# Changing a minibinder against the flagellar protein FliS

The target was the flagellar protein FliS from Nostoc: MNDFTQTFLLRQEAQANLDNLVSNLQTIQTLLQEGQSPTIENIIKESIYLIEKIMPNLAFDNALKLTYLVRFLVNCLLDLETISSDTDKINQTIQEITIWHDTVITIFQSN

The starting binder was: MSESRELIRELIRKAFSAFRAILDGEEEARAESPSSSEERRERLRRYADERQKELIEALKEAWERLQRQ

Folding the sequences together gives this model.
């Protein structure tokens, strides 16, 4: 495999990881709105895994933003039972995820 | 050429291993006691705060090394 082909494949993999992260954030919002939470924990764990793979390839400012996203996701999982039982907290969390979704897209466009 | 990038990857791996351990520990604790303890979750939040601070400081140091190379 030559250097150009390997570089192209690595970029495709990074693009796929970013696309999957964006999709996962939207899925968490949908599951919270529908009141279906049995798979949210797994999607949070997958999202953290995706961030781990993406972060080393980013400039420091963007990597820093993703450390705060990881922290947000950890808090969501720790608080998931409380969030899922309170409509106001569900709506607040959805609003925060929307902001993160837009932030990830912006990081993706500037990379 | 990629020495600083490998250091960054390792720092991230260690920090994320700690984050995953928090999540796995919470799952085990819920399975052992169906009643979730707010005290346990608060301790885990503080532990996560410290791991995040460590990650941010390590990333800043690694980034500064990259700038000097």
């Amino acid at each position: 495999m030559n250097d150009f082909t390997q570089t192209f494949l690595l970029r495709q993999e990074a693009q796929a990881n970013l696309d999957n992260l964006v999709s996962n954030l939207q899925t968490i919002q949908t599951l919270l709105q529908e009141g279906q939470s049995p798979t949210i924990e797994n999607i949070i764990k997958e999202s953290i895994y995706l961030i781990e793979k993406i972060m080393p390839n980013l400039a420091f400012d963007n990597a820093l933003k993703l450390t705060y996203l990881v922290r947000f996701l950890v808090n969501c999982l720790l608080d998931l039972e409380t969030i899922s039982s309170d409509t106001d907290k569900i709506n607040q969390t959805i609003q925060e995820i929307t902001i993160w979704h837009d932030t990830v897209i912006t990081i993706f466009q500037s990379n | 050429m990629s020495e600083s990038r490998e250091l960054i990857r390792e720092l991230i791996r260690k920090a994320f291993s700690a984050f995953r351990a928090i999540l796995d520990g919470e799952e085990e604790a819920r399975a052992e006691s169906p009643s979730s303890s707010e005290e346990r979750r608060e301790r885990l939040r503080r532990y996560a705060d410290e791991r995040q601070k460590e990650l941010i400081e390590a990333l800043k140091e690694a980034w500064e090394r990259l700038q000097r190379q």

All structures and binding outcomes described here were predicted by computer, and none was measured.

## Step 1. Positions 26 and 45

Changing the binder's glutamate 26 to phenylalanine and arginine 45 to lysine had a favorable effect on predicted binding. Glu26 had rested against the target's Leu78, whereas Phe26 covered both Leu77 and Leu78, a plausibly better match for these nonpolar side chains. Lys45 kept arginine's salt bridge to the target's Asp79. Although neither change was tested alone, both were carried into the template, the best design so far.

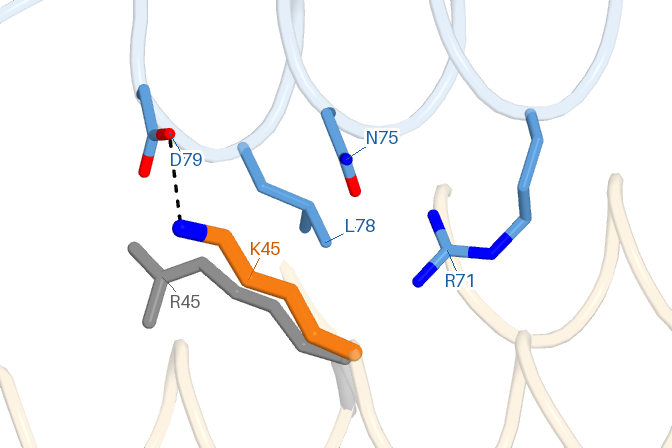
Binder arginine 45 (old, gray) to lysine (new, orange), with target Arg71, Asn75, Leu78 and Asp79 in blue. Throughout, dashed lines are the polar contacts of just the one model drawn; the description keeps to bonds found in a majority of the models.

## Step 2. Positions 30 and 52

With arginine 30 to asparagine and glutamine 52 to serine, predicted affinity was far lower than the template's. No reliable binding arrangement emerged. The binder's Arg30 had paired with the target's Glu41, while its Gln52 had hydrogen-bonded to the backbone of target Thr67. The shorter replacements may have reached neither partner.

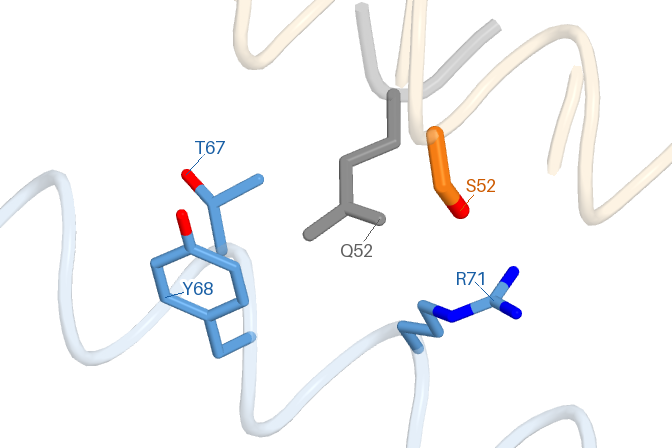
Binder glutamine 52 to serine, with target Thr67, Tyr68 and Arg71.

## Step 3. Positions 16, 41, 49 and 59

The variant combining phenylalanine 16 to asparagine, arginine 41 to histidine, aspartate 49 to glutamate and leucine 59 to valine performed far worse than the template in the prediction. It could not be placed with confidence. The binder's Phe16 had lain against the target's Ile48, Ile51, Glu52, Met55 and Val70, a mostly nonpolar patch ill suited to asparagine. Histidine probably also gave up Arg41's salt bridge to target Asp79, but the effects could not be separated.

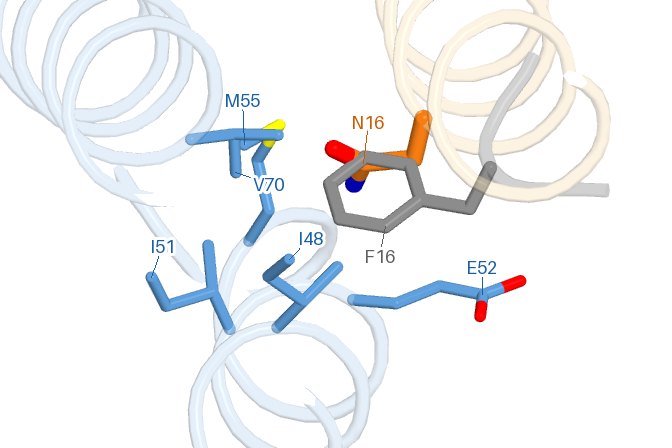
Binder phenylalanine 16 to asparagine, with target Ile48, Ile51, Glu52, Met55 and Val70.

## Step 4. Positions 16, 23, 30 and 48

Phenylalanine 16 to proline, leucine 23 to valine, arginine 30 to asparagine and alanine 48 to valine were together predicted to be strongly unfavorable. The model found no convincing complex. Proline lacks the backbone hydrogen that a helix needs, so it may have distorted the binder's first helix besides removing the aromatic ring. Valine also offered less reach than Leu23 toward the target's Leu77 and Leu78.

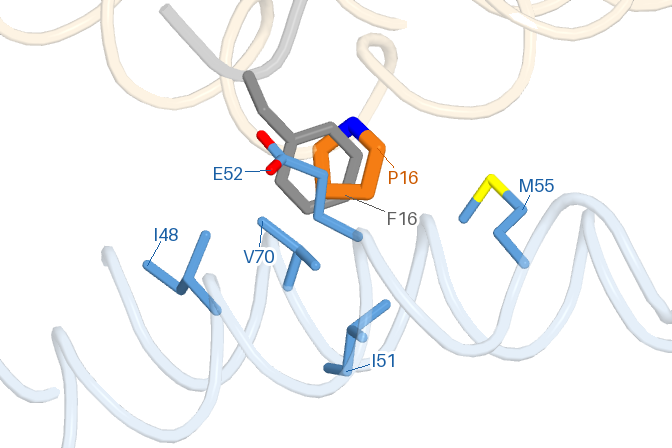
Binder phenylalanine 16 to proline, with target Ile48, Ile51, Met55 and Val70.

## Step 5. Position 49

On changing aspartate 49 to glutamate alone, predicted binding went down sharply. Glu49 still formed a salt bridge with the target's Arg71, but that arginine lost its contacts with the binder's Lys45 backbone and Ala48, and gained a hydrogen bond to binder Gln52. The longer side chain perhaps repositioned Arg71, although the contacts did not fully explain so large a drop.

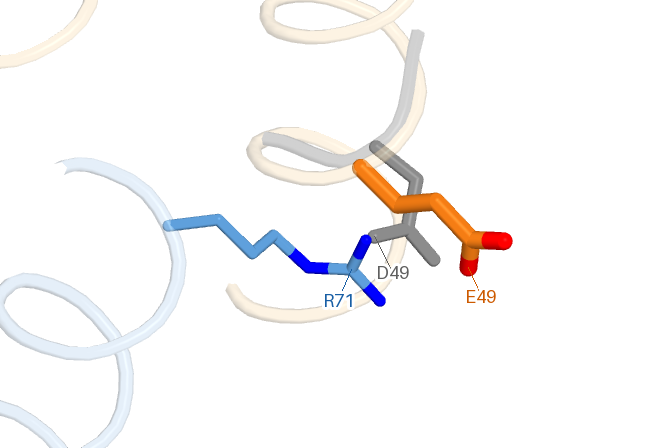
Binder aspartate 49 to glutamate, with target Arg71.

## Step 6. Positions 19 and 48

The predicted effect of phenylalanine 19 to methionine with alanine 48 to proline was severely detrimental. No dependable complex was modelled. The binder's Phe19 had touched target Val70 and Val74, and its Ala48 had touched target Arg71. Methionine preserved nonpolar character, so a proline within the binder's second helix was the likelier, though unproven, cause.

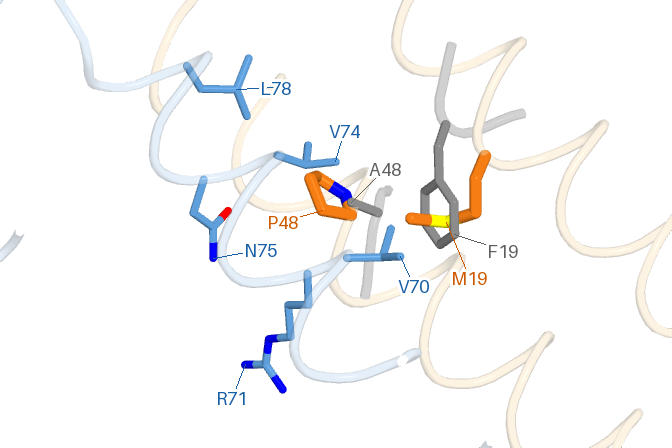
Binder phenylalanine 19 to methionine and alanine 48 to proline, with target Val70, Arg71 and Val74.

## Step 7. Position 63

The tryptophan 63 to tyrosine variant had a higher predicted affinity than the template. Trp63 had leaned on the target's Phe60. Tyr63 kept that contact, reached target Ala59 and hydrogen-bonded to the backbone of target Leu58. A ring tipped with a hydroxyl apparently suited this loop and the start of the adjoining helix. Tyr63 joined the template.

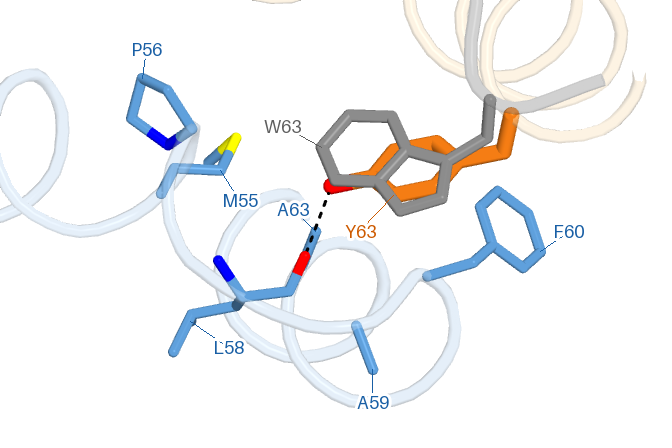
Binder tryptophan 63 to tyrosine, with target Leu58, Ala59 and Phe60.

## Step 8. Positions 16, 19, 48 and 52

A variant carrying phenylalanine 16 to leucine, phenylalanine 19 to isoleucine, alanine 48 to aspartate and glutamine 52 to aspartate was predicted to perform far worse than the template. Its position on the target was uncertain. Both rings near the target's Val70 had gone, and the new aspartates, though close to target Arg71 in the template's arrangement, were perhaps costly to bury.

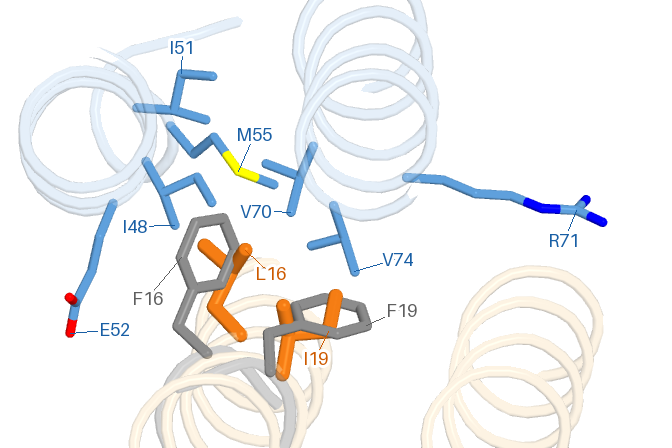
Binder phenylalanine 16 to leucine and phenylalanine 19 to isoleucine, with target Ile48, Met55, Val70 and Val74.

## Step 9. Positions 5 and 20

Arginine 5 to methionine with arginine 20 to methionine was very unfavorable for modelled binding. Arg5 had hydrogen-bonded to the backbone of the target's Pro56, which Met5 only grazed. Arg20 had formed a salt bridge with target Glu52, whereas Met20 settled against target Ile48 and Tyr49. The new nonpolar contacts seemingly did not repay the loss of the polar ones.

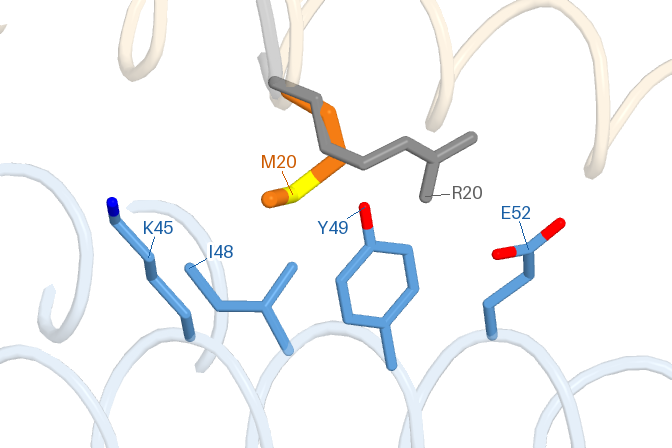
Binder arginine 20 to methionine, with target Ile48, Tyr49 and Glu52.

## Step 10. Positions 23 and 52

After leucine 23 to aspartate and glutamine 52 to asparagine, expected binding fell steeply. Asp23 abandoned the target's Val74, Leu77 and Leu78 for a salt bridge with target Lys45. Asn52 kept the hydrogen bond to the target's Thr67 backbone but no longer lay against its Tyr68 and Arg71. Lost packing at either position could have outweighed the new charge pair.

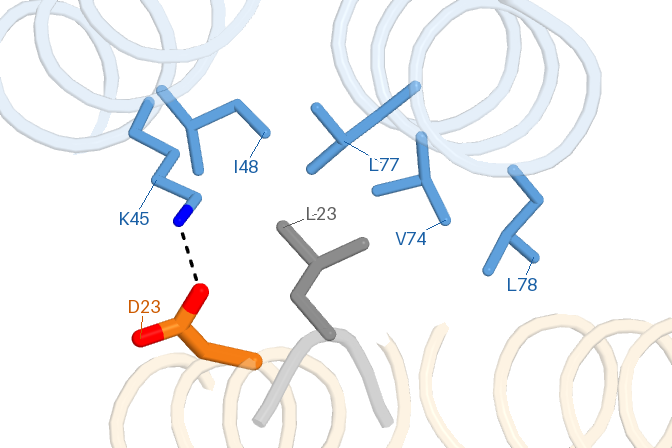
Binder leucine 23 to aspartate, with target Lys45, Val74, Leu77 and Leu78.

## Step 11. Positions 5, 16, 30 and 60

The combined effect of arginine 5 to glutamine, phenylalanine 16 to leucine, arginine 30 to glutamate and lysine 60 to aspartate on predicted binding was highly detrimental. No trustworthy placement was found. Glu30 would have faced a like charge in the target's Glu41, Leu16 offered less surface than the ring, and Asp60 lacked the long chain that lysine had laid on target Phe60. Any of these could have contributed.

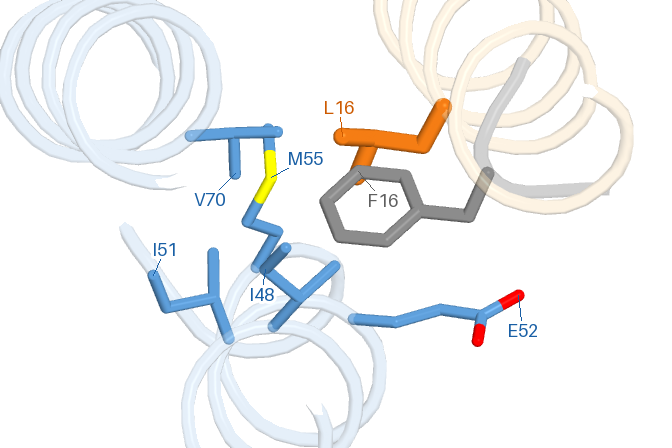
Binder phenylalanine 16 to leucine, with target Ile48, Ile51, Met55 and Val70.

## Step 12. Positions 23, 24, 37 and 48

With leucine 23 to isoleucine, aspartate 24 to alanine, serine 37 to arginine and alanine 48 to leucine, predicted affinity was higher than the template's. Arg37 formed a salt bridge with the target's Glu81, where serine had made no lasting contact. Leu48 kept alanine's contact with target Arg71 and extended to Val74. Ile23 held target Val74 and Leu77 but let go of Leu78, which the binder's Ile22 picked up. Position 24 had no stable partner before or after. The added charge pair and packing were plausible contributors, and all four changes entered the template.

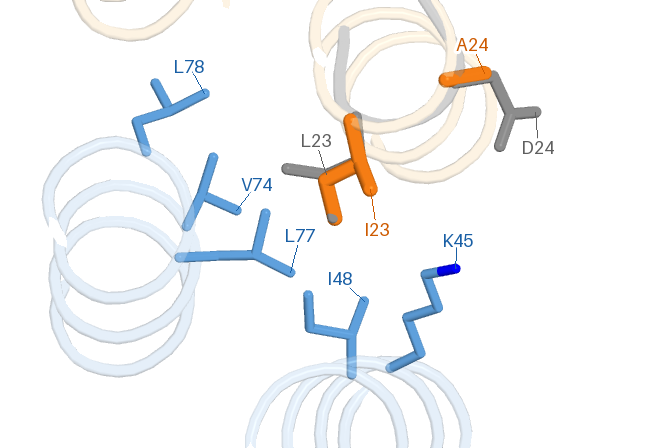
Binder leucine 23 to isoleucine and aspartate 24 to alanine, with target Lys45, Val74, Leu77 and Leu78.

## Step 13. Positions 19 and 63

The variant with phenylalanine 19 to leucine and tyrosine 63 to valine performed worse than the template in the model. Leu19 only brushed the target's Val70, on which the ring had rested. Val63 still met target Phe60 but lost Ala59 and the hydrogen bond to the Leu58 backbone. This was consistent with a role for tyrosine's length and hydroxyl, without isolating it.

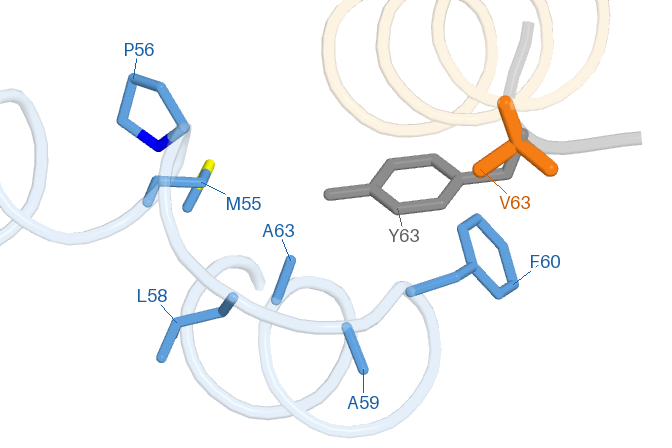
Binder tyrosine 63 to valine, with target Leu58, Ala59 and Phe60.

## Step 14. Positions 56 and 59

Isoleucine 56 to methionine with leucine 59 to valine came out strongly unfavorable in the prediction. Met56 retained the target's Leu64 and Tyr68 but lost Thr67. Val59 rested on target Phe60, which leucine had only skimmed. The binder's Tyr63 also lost its hydrogen bond and its Ile23 left target Val74, suggesting that these modest swaps had shifted the wider fit.

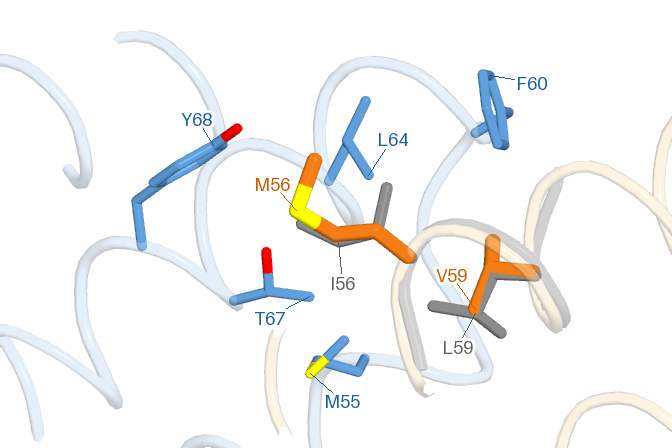
Binder isoleucine 56 to methionine and leucine 59 to valine, with target Phe60, Leu64, Thr67 and Tyr68.

## Step 15. Position 52

With glutamine 52 to histidine, predicted binding stayed about where it was. Like glutamine, His52 hydrogen-bonded to the backbone of the target's Thr67 and lay against its Tyr68 and Arg71. It made further contact with Thr67, while the binder's Ile56 lost touch with that residue. Histidine appeared to do much the same job, and the template kept glutamine.

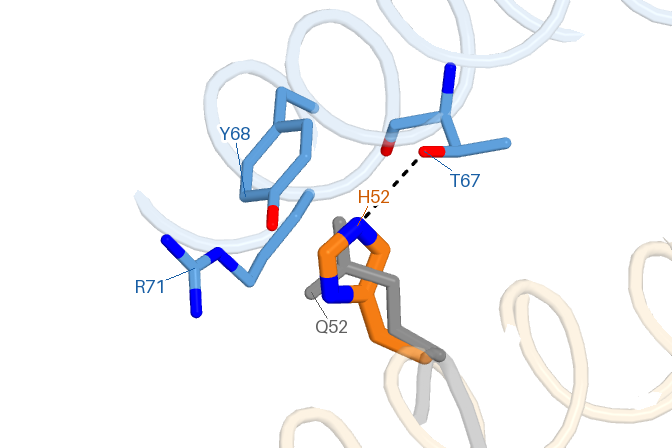
Binder glutamine 52 to histidine, with target Thr67, Tyr68 and Arg71.

## Step 16. Positions 12, 27, 37 and 49

The modelled effect of isoleucine 12 to arginine, glutamate 27 to tyrosine, arginine 37 to glutamine and aspartate 49 to arginine was markedly detrimental. Arg12 brought a charge beside the target's Met55 and Pro56 and lost contact with its Glu52. Tyr27 hydrogen-bonded to target Glu41 but gave up a salt bridge to target Lys45. Gln37 no longer reached target Glu81, and Arg49 set a like charge against target Arg71. Dismantling these charge pairs probably accounted for some of the decline.

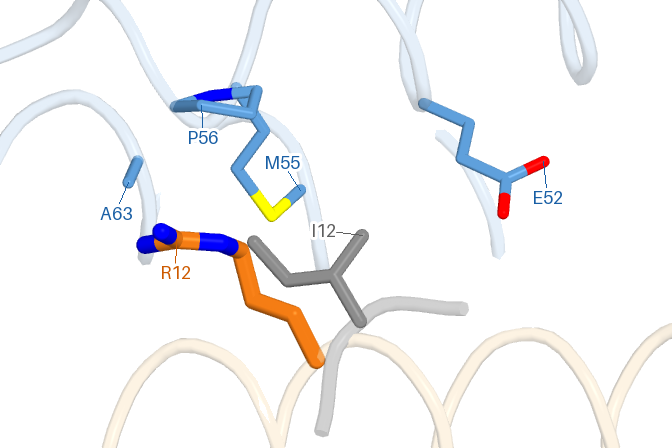
Binder isoleucine 12 to arginine, with target Glu52, Met55 and Pro56.

## Step 17. Positions 8, 9, 16 and 52

Affinity was predicted to be far below the template's after isoleucine 8 to valine, arginine 9 to tyrosine, phenylalanine 16 to leucine and glutamine 52 to glutamate. Val8 met the target's Pro56, and Tyr9 added hydrogen bonds to target Glu52 and Lys53. However, Leu16 lost the target's Ile48, Ile51 and Met55, and the binder's new Glu52 traded the Thr67 backbone hydrogen bond for a salt bridge with target Arg71. The new contacts apparently could not offset these losses.

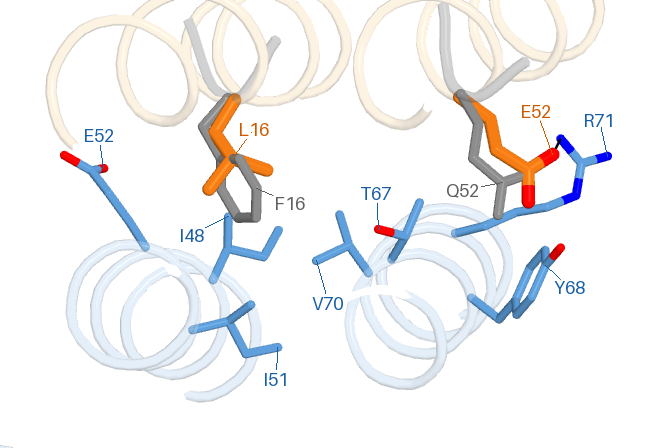
Binder phenylalanine 16 to leucine and glutamine 52 to glutamate, with target Ile48, Ile51, Thr67, Val70 and Arg71.

## Step 18. Position 20

The arginine 20 to lysine variant was predicted to perform on par with the template. Lys20 preserved the salt bridge to the target's Glu52. Alongside the methionine variant of step 9, this suggested that positive charge mattered more than which residue supplied it. The template retained arginine.

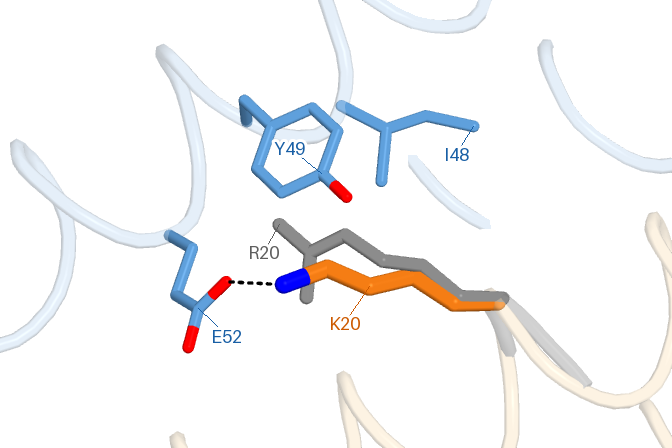
Binder arginine 20 to lysine, with target Ile48, Tyr49 and Glu52.

## Step 19. Position 19

Phenylalanine 19 to valine had essentially no effect on predicted binding. Phe19 had rested on the target's Val70, while Val19 made only glancing contact with target Ile48, Val70 and Val74. The ring thus seemed dispensable in this template, which pointed toward position 63 as the likelier cause of the decline in step 13. The change was not kept.

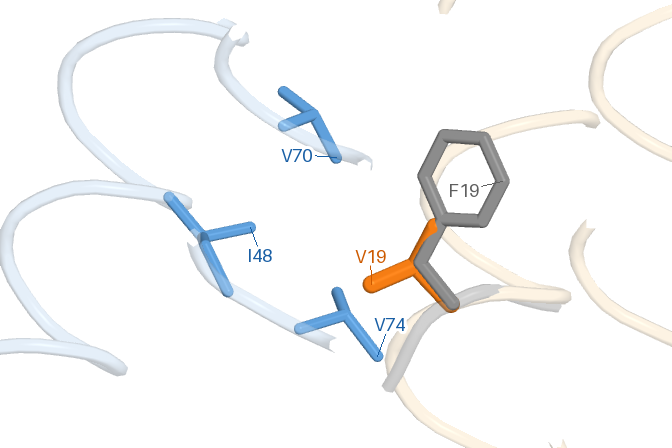
Binder phenylalanine 19 to valine, with target Ile48, Val70 and Val74.

## The best design

The best design came from step 12 and carried Ile23, Ala24, Phe26, Arg37, Lys45, Leu48 and Tyr63. It was predicted to bind far better than the starting binder, with a confidently modelled interface.

Its sequence was: MSESRELIRELIRKAFSAFRAIIAGFEEARAESPSSREERRERLKRYLDERQKELIEALKEAYERLQRQ

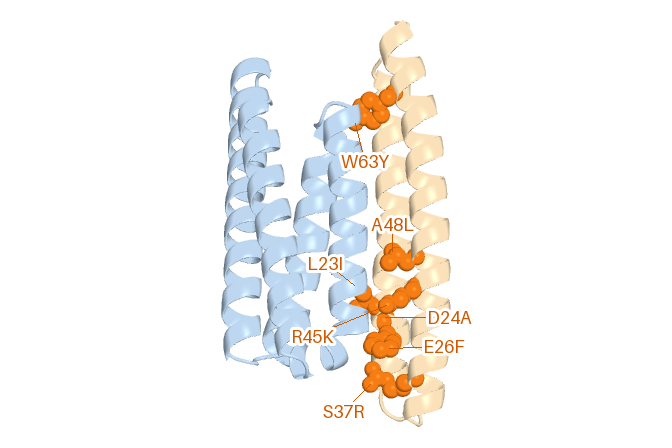
The whole final complex, with the target pale blue, the binder pale orange and side chains that differ from the start as orange spheres.

## What FliS wants from a binder

The predictions favored nonpolar coverage of two target patches. Binder Phe16, beside Ile12, covered the one around target Ile48, Ile51, Met55 and Val70. Every variant replacing Phe16 fared far worse, though always with other changes present. Binder Ile22, Ile23, Phe26, Leu44 and Leu48 covered the other, around target Val74, Leu77 and Leu78. Position 19 tolerated a smaller nonpolar residue.

Along the binder's second helix, the predictions favored aspartate at 49 for target Arg71, glutamine or histidine at 52 for the Thr67 backbone, isoleucine at 56 against target Leu64 and Tyr68, and tyrosine at 63 for the Leu58 loop. The best design also answered the target's acids with positive side chains: binder position 20 for Glu52, 30 for Glu41, 37 for Glu81, and 41 and 45 for Asp79.

The predictions disfavored glutamate at binder position 49, even alone. They also disfavored combinations that put proline in a helix, placed polar residues on the nonpolar patches, shortened position 52, or removed or reversed paired charges.